The target is a bacterial chorismate mutase.

Target sequence: MPTTRAIRGATTVPHDDPHQIAVAVTELVEELTEANALAPHEIVSAIFTVTTDLTSAFPAVAARAAGWEQVPLLCTTEIPVPDGMPRCIRVLLHVERAWGDRRPVPAYLRGAGALRPDLALAPSRPRESPAPAVRRSRPAA

Starting nanobody, numbered sequentially along the chain: QLQLVESGGGLVQAGGSMRLSCAASRNIINYLMGWHRQAPGKQRELVAKIYFDVTRLADSVKGRFTISRDNTKNTVYLQMNSLKVEDTAVYYCAASREWPGKNYWGQGTQVTVSS

In silico complex, binder last:
């Protein structure tokens, strides 16, 4: 029975630079895709937030370039709480599929690991059943 | 308005190589650039796309085609190696960005691969 679950992710960039944003978002999208064995058609929606110190690029462009061209995407600003993490890009996914025993796997990359210190303290514990996932070729390195 | 002009198509023998160029009328650094193709009687399909260092190629062309860009010339390239007869199509350059969400297309260039 297909159900919808949410997956969160975040990353940071050193500067408000469109190239750095593109690289960081691609890295985040690829990690979320791999860690959850996502097929893009299973993603109901993806909402990106950027902190107000990031204005040079839409994360959605990098997400489309990385294979999410058919995913409904929205980009918005993060609320500017004074102690918030600077130059931060967050994403919230809604994924509809037959989840079975699989659980959403979040991704907190680069400086964003500080947002979920509980995940940083829970190393290599999971034993997941291999799913027959459709593998997509990665861009050449 | 952004205008795109493809060049470099033509006739080539199977196993051969060809390089397509797409010249843009203005700076394309912030655009998601791509190549699509349409064979007779088929739907237009994505071949390759590029945004900064991020590239993606269709499975049918991986290992044979490479996409690149030269931002100083506002030009995107598609290097096609080990060409097959099934690569025969009209190849179109495309450009898009997130907001406004408009797609721009060139008029296309014919690539014909003979056996």
């Amino acid at each position: 029975m297909p159900t919808t679950r949410a997956i969160r992710g975040a990353t940071t960039v050193p500067h408000d630079d469109p190239h750095q944003i593109a690289v960081a978002v691609t890295e985040l999208v690829e990690e979320l895709t791999e860690a959850n064995a996502l097929a893009p058609h299973e993603i109901v929606s993806a909402i990106f937030t950027v902190t107000t110190d990031l204005t040079s690029a839409f994360p959605a462009v990098a997400a489309r370039a990385a294979g999410w061209e058919q995913v409904p995407l929205l980009c918005t600003t993060e609320i500017p709480v004074p102690d918030g993490m600077p130059r931060c890009i967050r994403v919230l996914l809604h994924v509809e599929r037959a989840w079975g025993d699989r659980r959403p796997v979040p991704a907190y990359l680069r400086g964003a690991g500080a947002l979920r210190p509980d995940l940083a303290l829970a190393p290599s514990r999971p034993r997941e059943s291999p799913a027959p996932a459709v593998r997509r070729s990665r861009p050449a390195a | 308005q952004l205008q795109l002009v493809e060049s470099g198509g033509g006739l080539v023998q199977a196993g051969g190589s060809m390089r397509l160029s797409c010249a843009a009328s203005r700076n394309i650094i912030n655009y998601l650039m791509g190549w699509h193709r349409q064979a007779p009687g088929k739907q237009r399909e994505l071949v390759a796309k590029i945004y900064f260092d991020v590239t993606r190629l269709a499975d049918s062309v991986k290992g044979r085609f490479t996409i690149s860009r030269d931002n100083t010339k506002n030009t995107v390239y598609l290097q096609m190696n080990s060409l097959k007869v099934e690569d025969t199509a009209v190849y179109y350059c495309a450009a898009s960005r997130e907001w406004p969400g408009k797609n721009y297309w060139g008029q296309g260039t014919q690539v014909t691969v003979s056996s």

All structures and binding outcomes here are computational estimates, and none has been measured.

The first variant carries F52H in the binder's CDR2, where the phenylalanine rests against P18, H19 and A22 on a target helix. Compared with the reference (the best design so far, here the starting one), F52H produces looser predicted binding and is dropped. No reliable pose emerges, but the smaller, more polar histidine may be a poorer partner for proline and alanine.

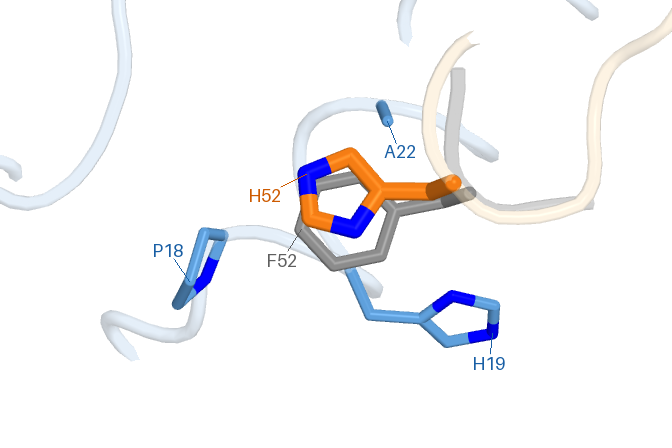
F52H is shown with the old side chain in gray, the new one in orange and target residues P18, H19 and A22 in blue. The close-ups each come from a single predicted structure, whose polar contacts are dashed; the discussion ignores those that don't recur across predictions.

Y51W and R56W come together in CDR2. Y51 covers target residues A22, V61, A62 and A65, while R56 lies along the target's A66 and G67 and hydrogen-bonds to the A66 backbone. Predicted affinity falls sharply, and neither mutation is kept. The binder has no dependable placement. Added bulk or the loss of arginine's hydrogen bond could be responsible, and the two effects cannot be separated.

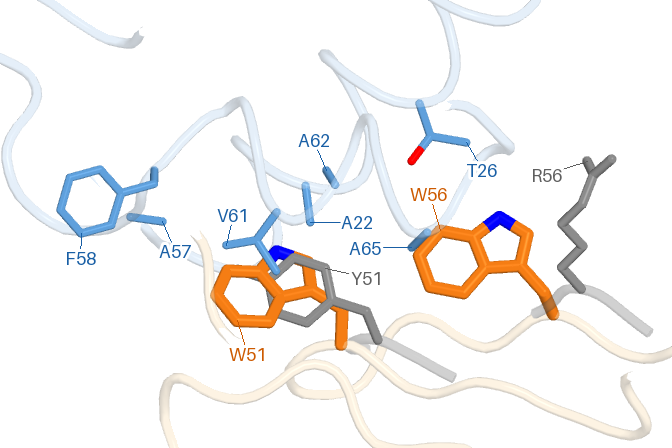
Y51W and R56W are shown with target residues including A22, T26, V61, A62 and A65.

The next variant pairs N30Q in CDR1 with E98Y in CDR3. N30 only grazes target P18, whereas E98 contacts the target's F58 and A60 and forms a salt bridge with its R64. Under this variant, interaction is expected to be favoured, and it becomes the reference. The binder shifts, with Q30 meeting P18 more fully and Y98 lying against F58. The new packing may outweigh the lost salt bridge, though neither mutation can be credited alone.

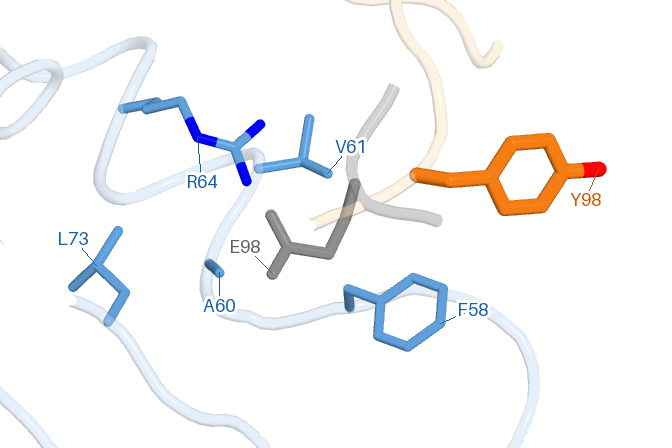
E98Y is shown with target residues F58, A60, V61, R64 and L73.

W99R replaces a CDR3 tryptophan that now spans target residues F58, A60, L73 and L74. It leaves the nanobody a weaker binder by prediction, so W99 stays. The arginine only skims target R64, and the backbone of binder Y98 gains a hydrogen bond to that same residue. This seems too little to repay the uncovering of a hydrophobic patch.

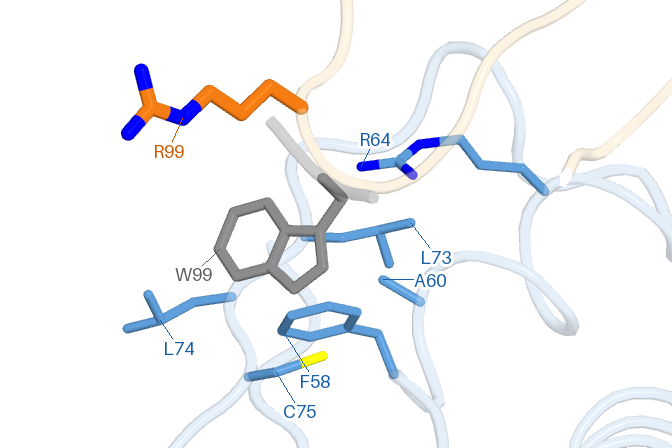
W99R is shown with target residues F58, A60, R64, L73, L74 and C75.

R97S and Y98I change neighbouring CDR3 residues. R97 lightly brushes the target's F58 and V61, and Y98 leans on F58. The variant's computed affinity is much lower than that of the reference, and both mutations are discarded. With no trustworthy pose, the cause is uncertain. Branched isoleucine may fit F58 less well than a flat ring does, or serine may alter the loop's shape.

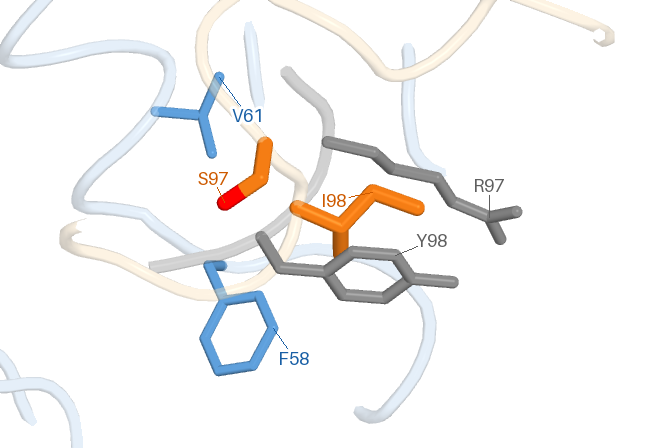
R97S and Y98I are shown with target residues F58 and V61.

S96W puts a large aromatic side chain in place of a CDR3 serine that scarcely reaches target V61 and R64. With this mutation, modelled binding gets better, and W96 joins the reference. The tryptophan sits against both residues. Its broad ring probably fills space that serine leaves empty, covering the valine and the hydrocarbon part of the arginine.

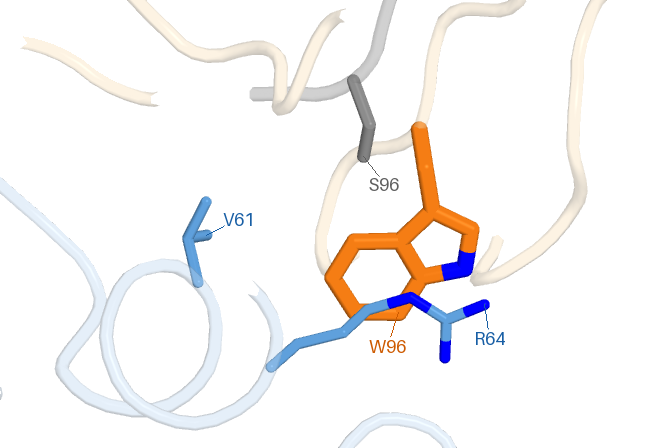
S96W is shown with target residues V61 and R64.

Y98E restores the starting glutamate in CDR3. In the current reference, Y98 contacts target F58, A60 and C75 and hydrogen-bonds to the backbone of C75, which lies in a strand. The mutation produces looser predicted binding and is not kept. Glutamate retains only the F58 contact and does not recover its original salt bridge, while binder W96 loses touch with target V61. A charged side chain appears to suit this largely nonpolar patch less well.

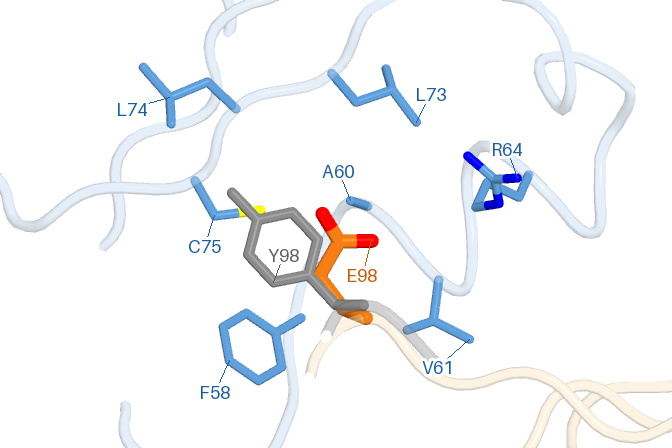
Y98E is shown with target residues including F58, A60, R64 and C75.

L32F enlarges a CDR1 leucine that nestles against R64 and A65 on a target helix. Expected affinity falls steeply relative to the reference, which keeps its leucine. The complex cannot be modelled with confidence, but a rigid phenyl ring may be the wrong shape for a space so close to the helix.

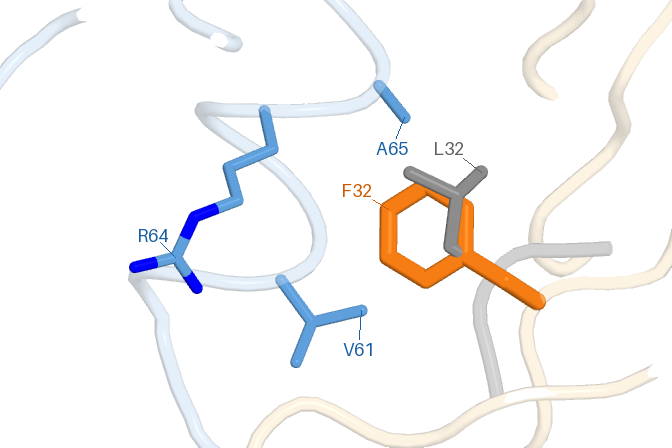
L32F is shown with target residues V61, R64 and A65.

L32W puts tryptophan at the same position, again replacing the leucine that meets target R64 and A65. Interaction is predicted to be strongly disfavoured, and the reference is unchanged. This variant also lacks a credible pose. Taken with the phenylalanine result, it suggests that the site has little room for an aromatic ring.

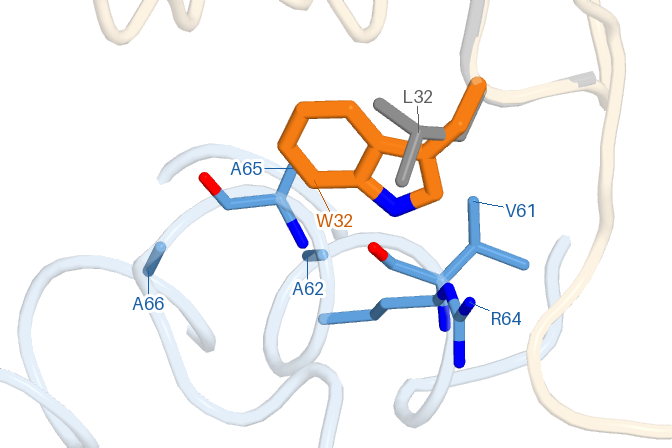
L32W, laid onto the reference's pose, is shown with target residues V61, A62, R64, A65 and A66.

R56I changes the CDR2 arginine that runs past target A66 and G67 and donates a hydrogen bond to the A66 backbone. It leaves a binder that is modelled as weaker, so R56 is retained. Isoleucine makes only a glancing contact with target A65. It probably lacks both the reach and the polar tip needed to engage the end of this helix.

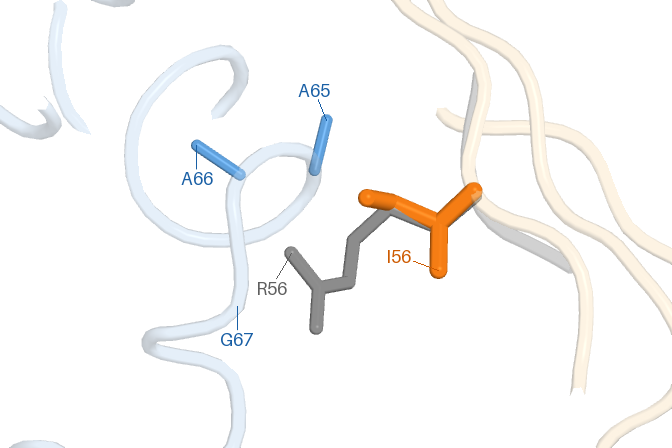
R56I is shown with target residues A65, A66 and G67.

Y98F removes just the hydroxyl from the CDR3 tyrosine, which touches target F58, A60 and C75 and bonds to the C75 backbone. The variant's predicted affinity is lower than that of the reference, and tyrosine stays. Phenylalanine keeps the same packing partners but loses the hydrogen bond. Because the change is so small, it points fairly directly to a contribution from that bond.

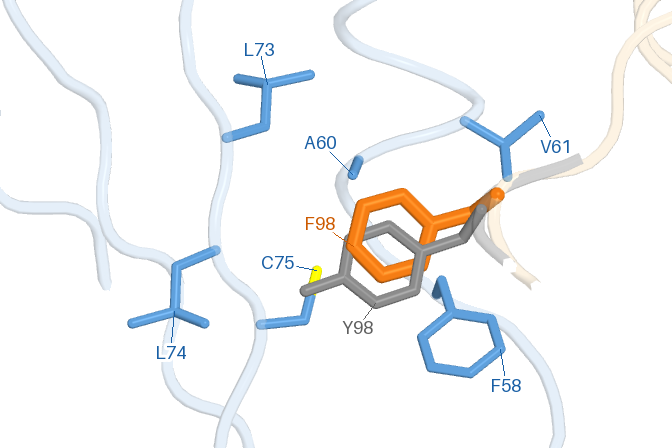
Y98F is shown with target residues including F58, A60, L74 and C75.

Y98M swaps the same tyrosine, with its ring by target F58 and A60 and its bond to target C75, for a flexible nonpolar chain. Here computed binding gets worse, and the mutation is set aside. Methionine still reaches F58 and A60 but has no contact with C75. Hydrophobic character alone apparently does only part of the tyrosine's job.

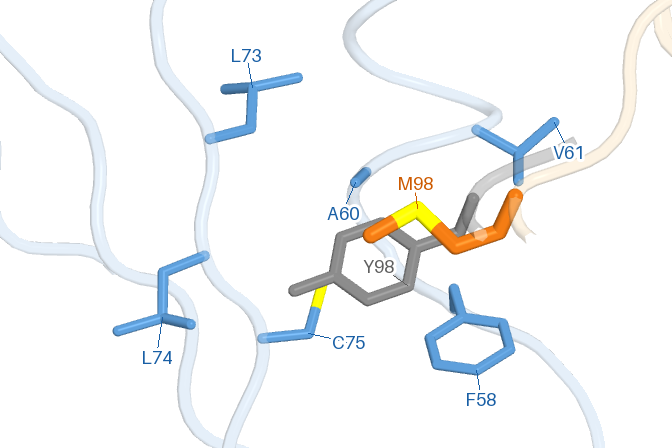
Y98M is shown with target residues including F58, A60, L73 and C75.

Y51M alters the CDR2 tyrosine seated among the target's helical residues A22, V61, A62 and A65. Compared with the reference, it produces far looser predicted binding and is rejected. Methionine keeps A22, V61 and A62 but gives up A65, and binder N103 gains a hydrogen bond to target R64. These modest changes do not fully explain so large a drop. A rigid ring may cover the small side chains here more closely than a flexible chain can.

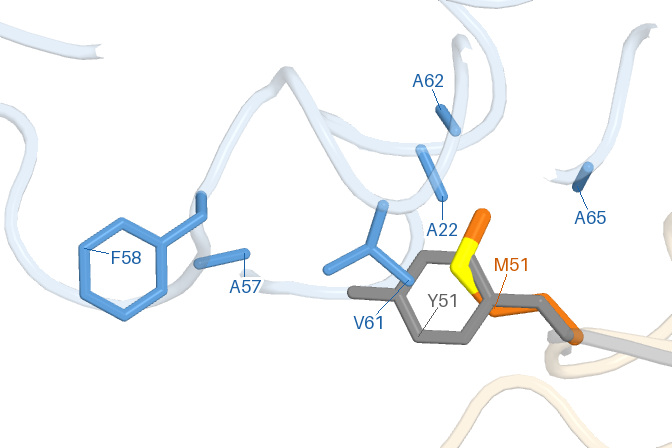
Y51M is shown with target residues including A22, V61, A62 and A65.

Y51G removes altogether the side chain that covers target A22, V61, A62 and A65. Modelled affinity falls a long way, so Y51 remains. No well-defined pose is found. Glycine would be expected to leave this hydrophobic surface bare, and it may also make CDR2 more mobile.

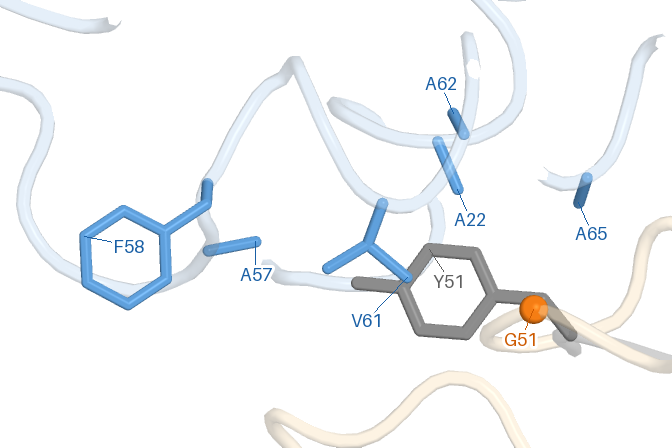
Y51G is shown with target residues A22, A57, F58, V61, A62 and A65.

K49E reverses a charge in CDR2. The lysine forms a salt bridge with target E69, hydrogen-bonds to the backbone of target R64 and lies against target A65. Interaction is expected to be heavily disfavoured, and K49 is kept. Glutamate hardly reaches R64 and A65, and is probably repelled by E69. Binder R56 leaves target A66 to pair with E69 instead, while binder W99 meets target F58 and binder N103 bonds to R64. These rearrangements do not appear to replace what lysine provides.

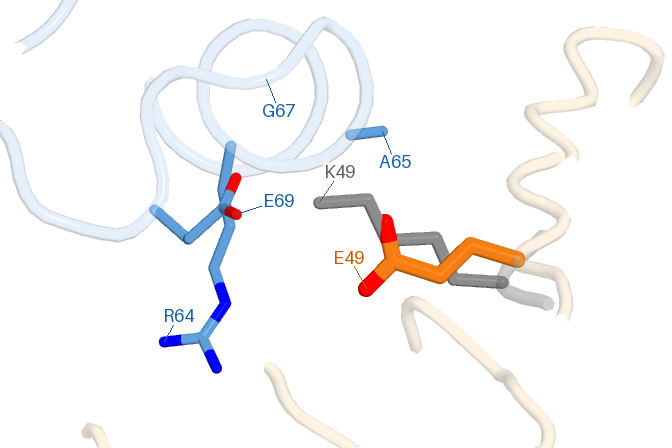
K49E is shown with target residues R64, A65, G67 and E69.

W99R is now made in the reference that carries W96, where the CDR3 tryptophan at 99 has no consistent contact with the target. The variant's predicted affinity is higher, and it becomes the reference. R99 settles against target F58, binder W96 extends to target A60, and binder Y98 adds target L74. Earlier, this mutation removes a well-engaged tryptophan. Here there seems little to lose, and arginine may let its neighbours seat more closely.

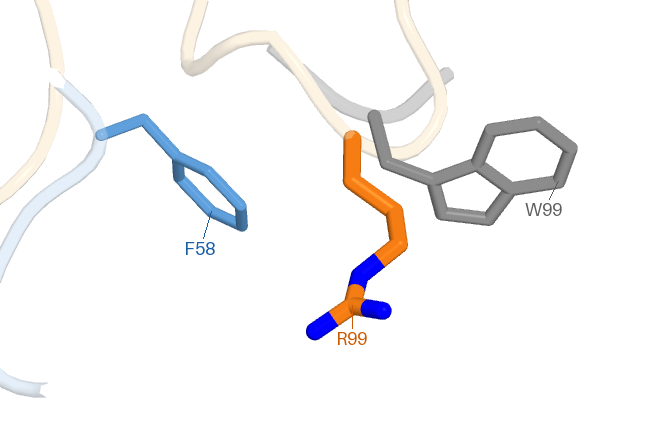
W99R is shown with target residue F58.

W96Y substitutes a smaller aromatic for the CDR3 tryptophan lying across target A60, V61 and R64. It leaves a much weaker binder in the predictions, and W96 stays. Tyrosine holds only R64. Elsewhere, binder Q30 loses a hydrogen bond to the backbone of target S56, and binder V54 and Y98 part from target A65 and L74 respectively. The larger ring may therefore help position the whole binder.

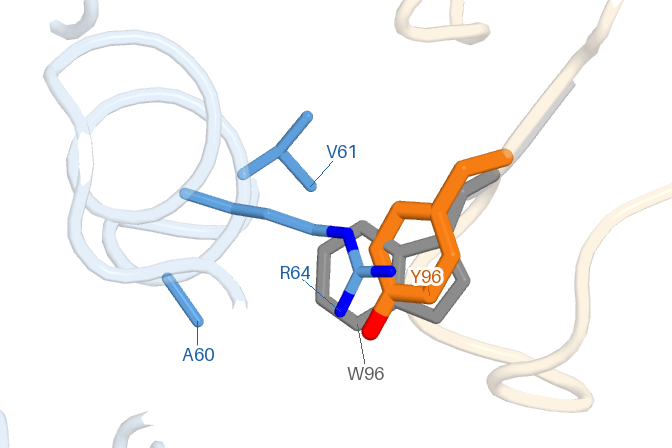
W96Y is shown with target residues A60, V61 and R64.

L32T puts a shorter, polar side chain in place of the CDR1 leucine beside target R64 and A65. With this mutation, predicted binding gets much worse, and leucine is retained. The pose is too uncertain to show new contacts. Since threonine and both aromatics fare badly, the site probably depends on leucine's particular size and nonpolar shape.

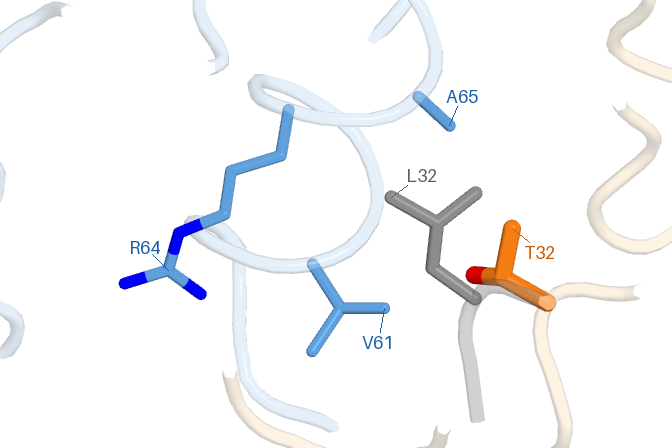
L32T is shown with target residues V61, R64 and A65.

The best design of the series carries N30Q, S96W, E98Y and W99R. It has a confidently modelled interface and is predicted to bind far better than the starting nanobody.

Final sequence: QLQLVESGGGLVQAGGSMRLSCAASRNIIQYLMGWHRQAPGKQRELVAKIYFDVTRLADSVKGRFTISRDNTKNTVYLQMNSLKVEDTAVYYCAAWRYRPGKNYWGQGTQVTVSS

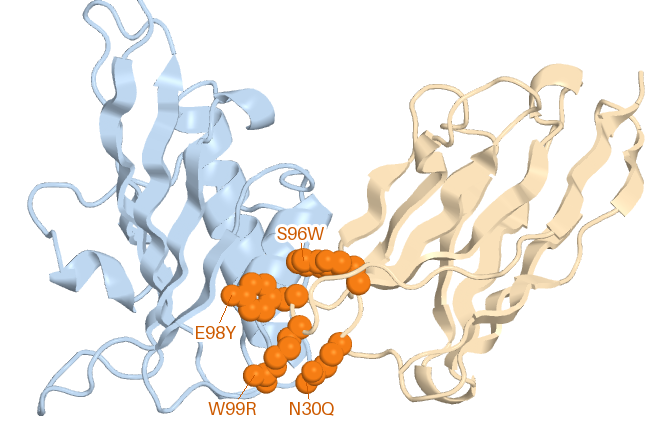
The whole final complex is shown with the target in pale blue, the binder in pale orange and the side chains that differ from the start as orange spheres.

The predictions favour a binder that covers the target helix from A60 to A65 with closely fitted, mostly nonpolar side chains: leucine at 32, tyrosine at 51 and tryptophan at 96. Beside these, they favour lysine at binder position 49, which pairs with target E69 and bonds to the target backbone at R64. Binder position 98 does best with tyrosine, whose ring meets the patch around target F58 while its hydroxyl appears to bond to the backbone of target C75.

Around this core, phenylalanine is preferred to histidine at binder position 52, facing target P18, H19 and A22. Arginine is preferred to isoleucine at 56, although it is not among the final model's main contacts. Binder Q30 bonds to the target backbone at S56, but its contribution is never isolated. Arginine at 99 is favoured only in the later setting, where W96 is present and the tryptophan it replaces no longer engages the target.

The predictions argue most strongly against an acidic residue at binder position 49, aromatics or threonine at 32, loss of the ring at 51 and a smaller ring at 96. The pairs Y51W with R56W and R97S with Y98I are also best avoided.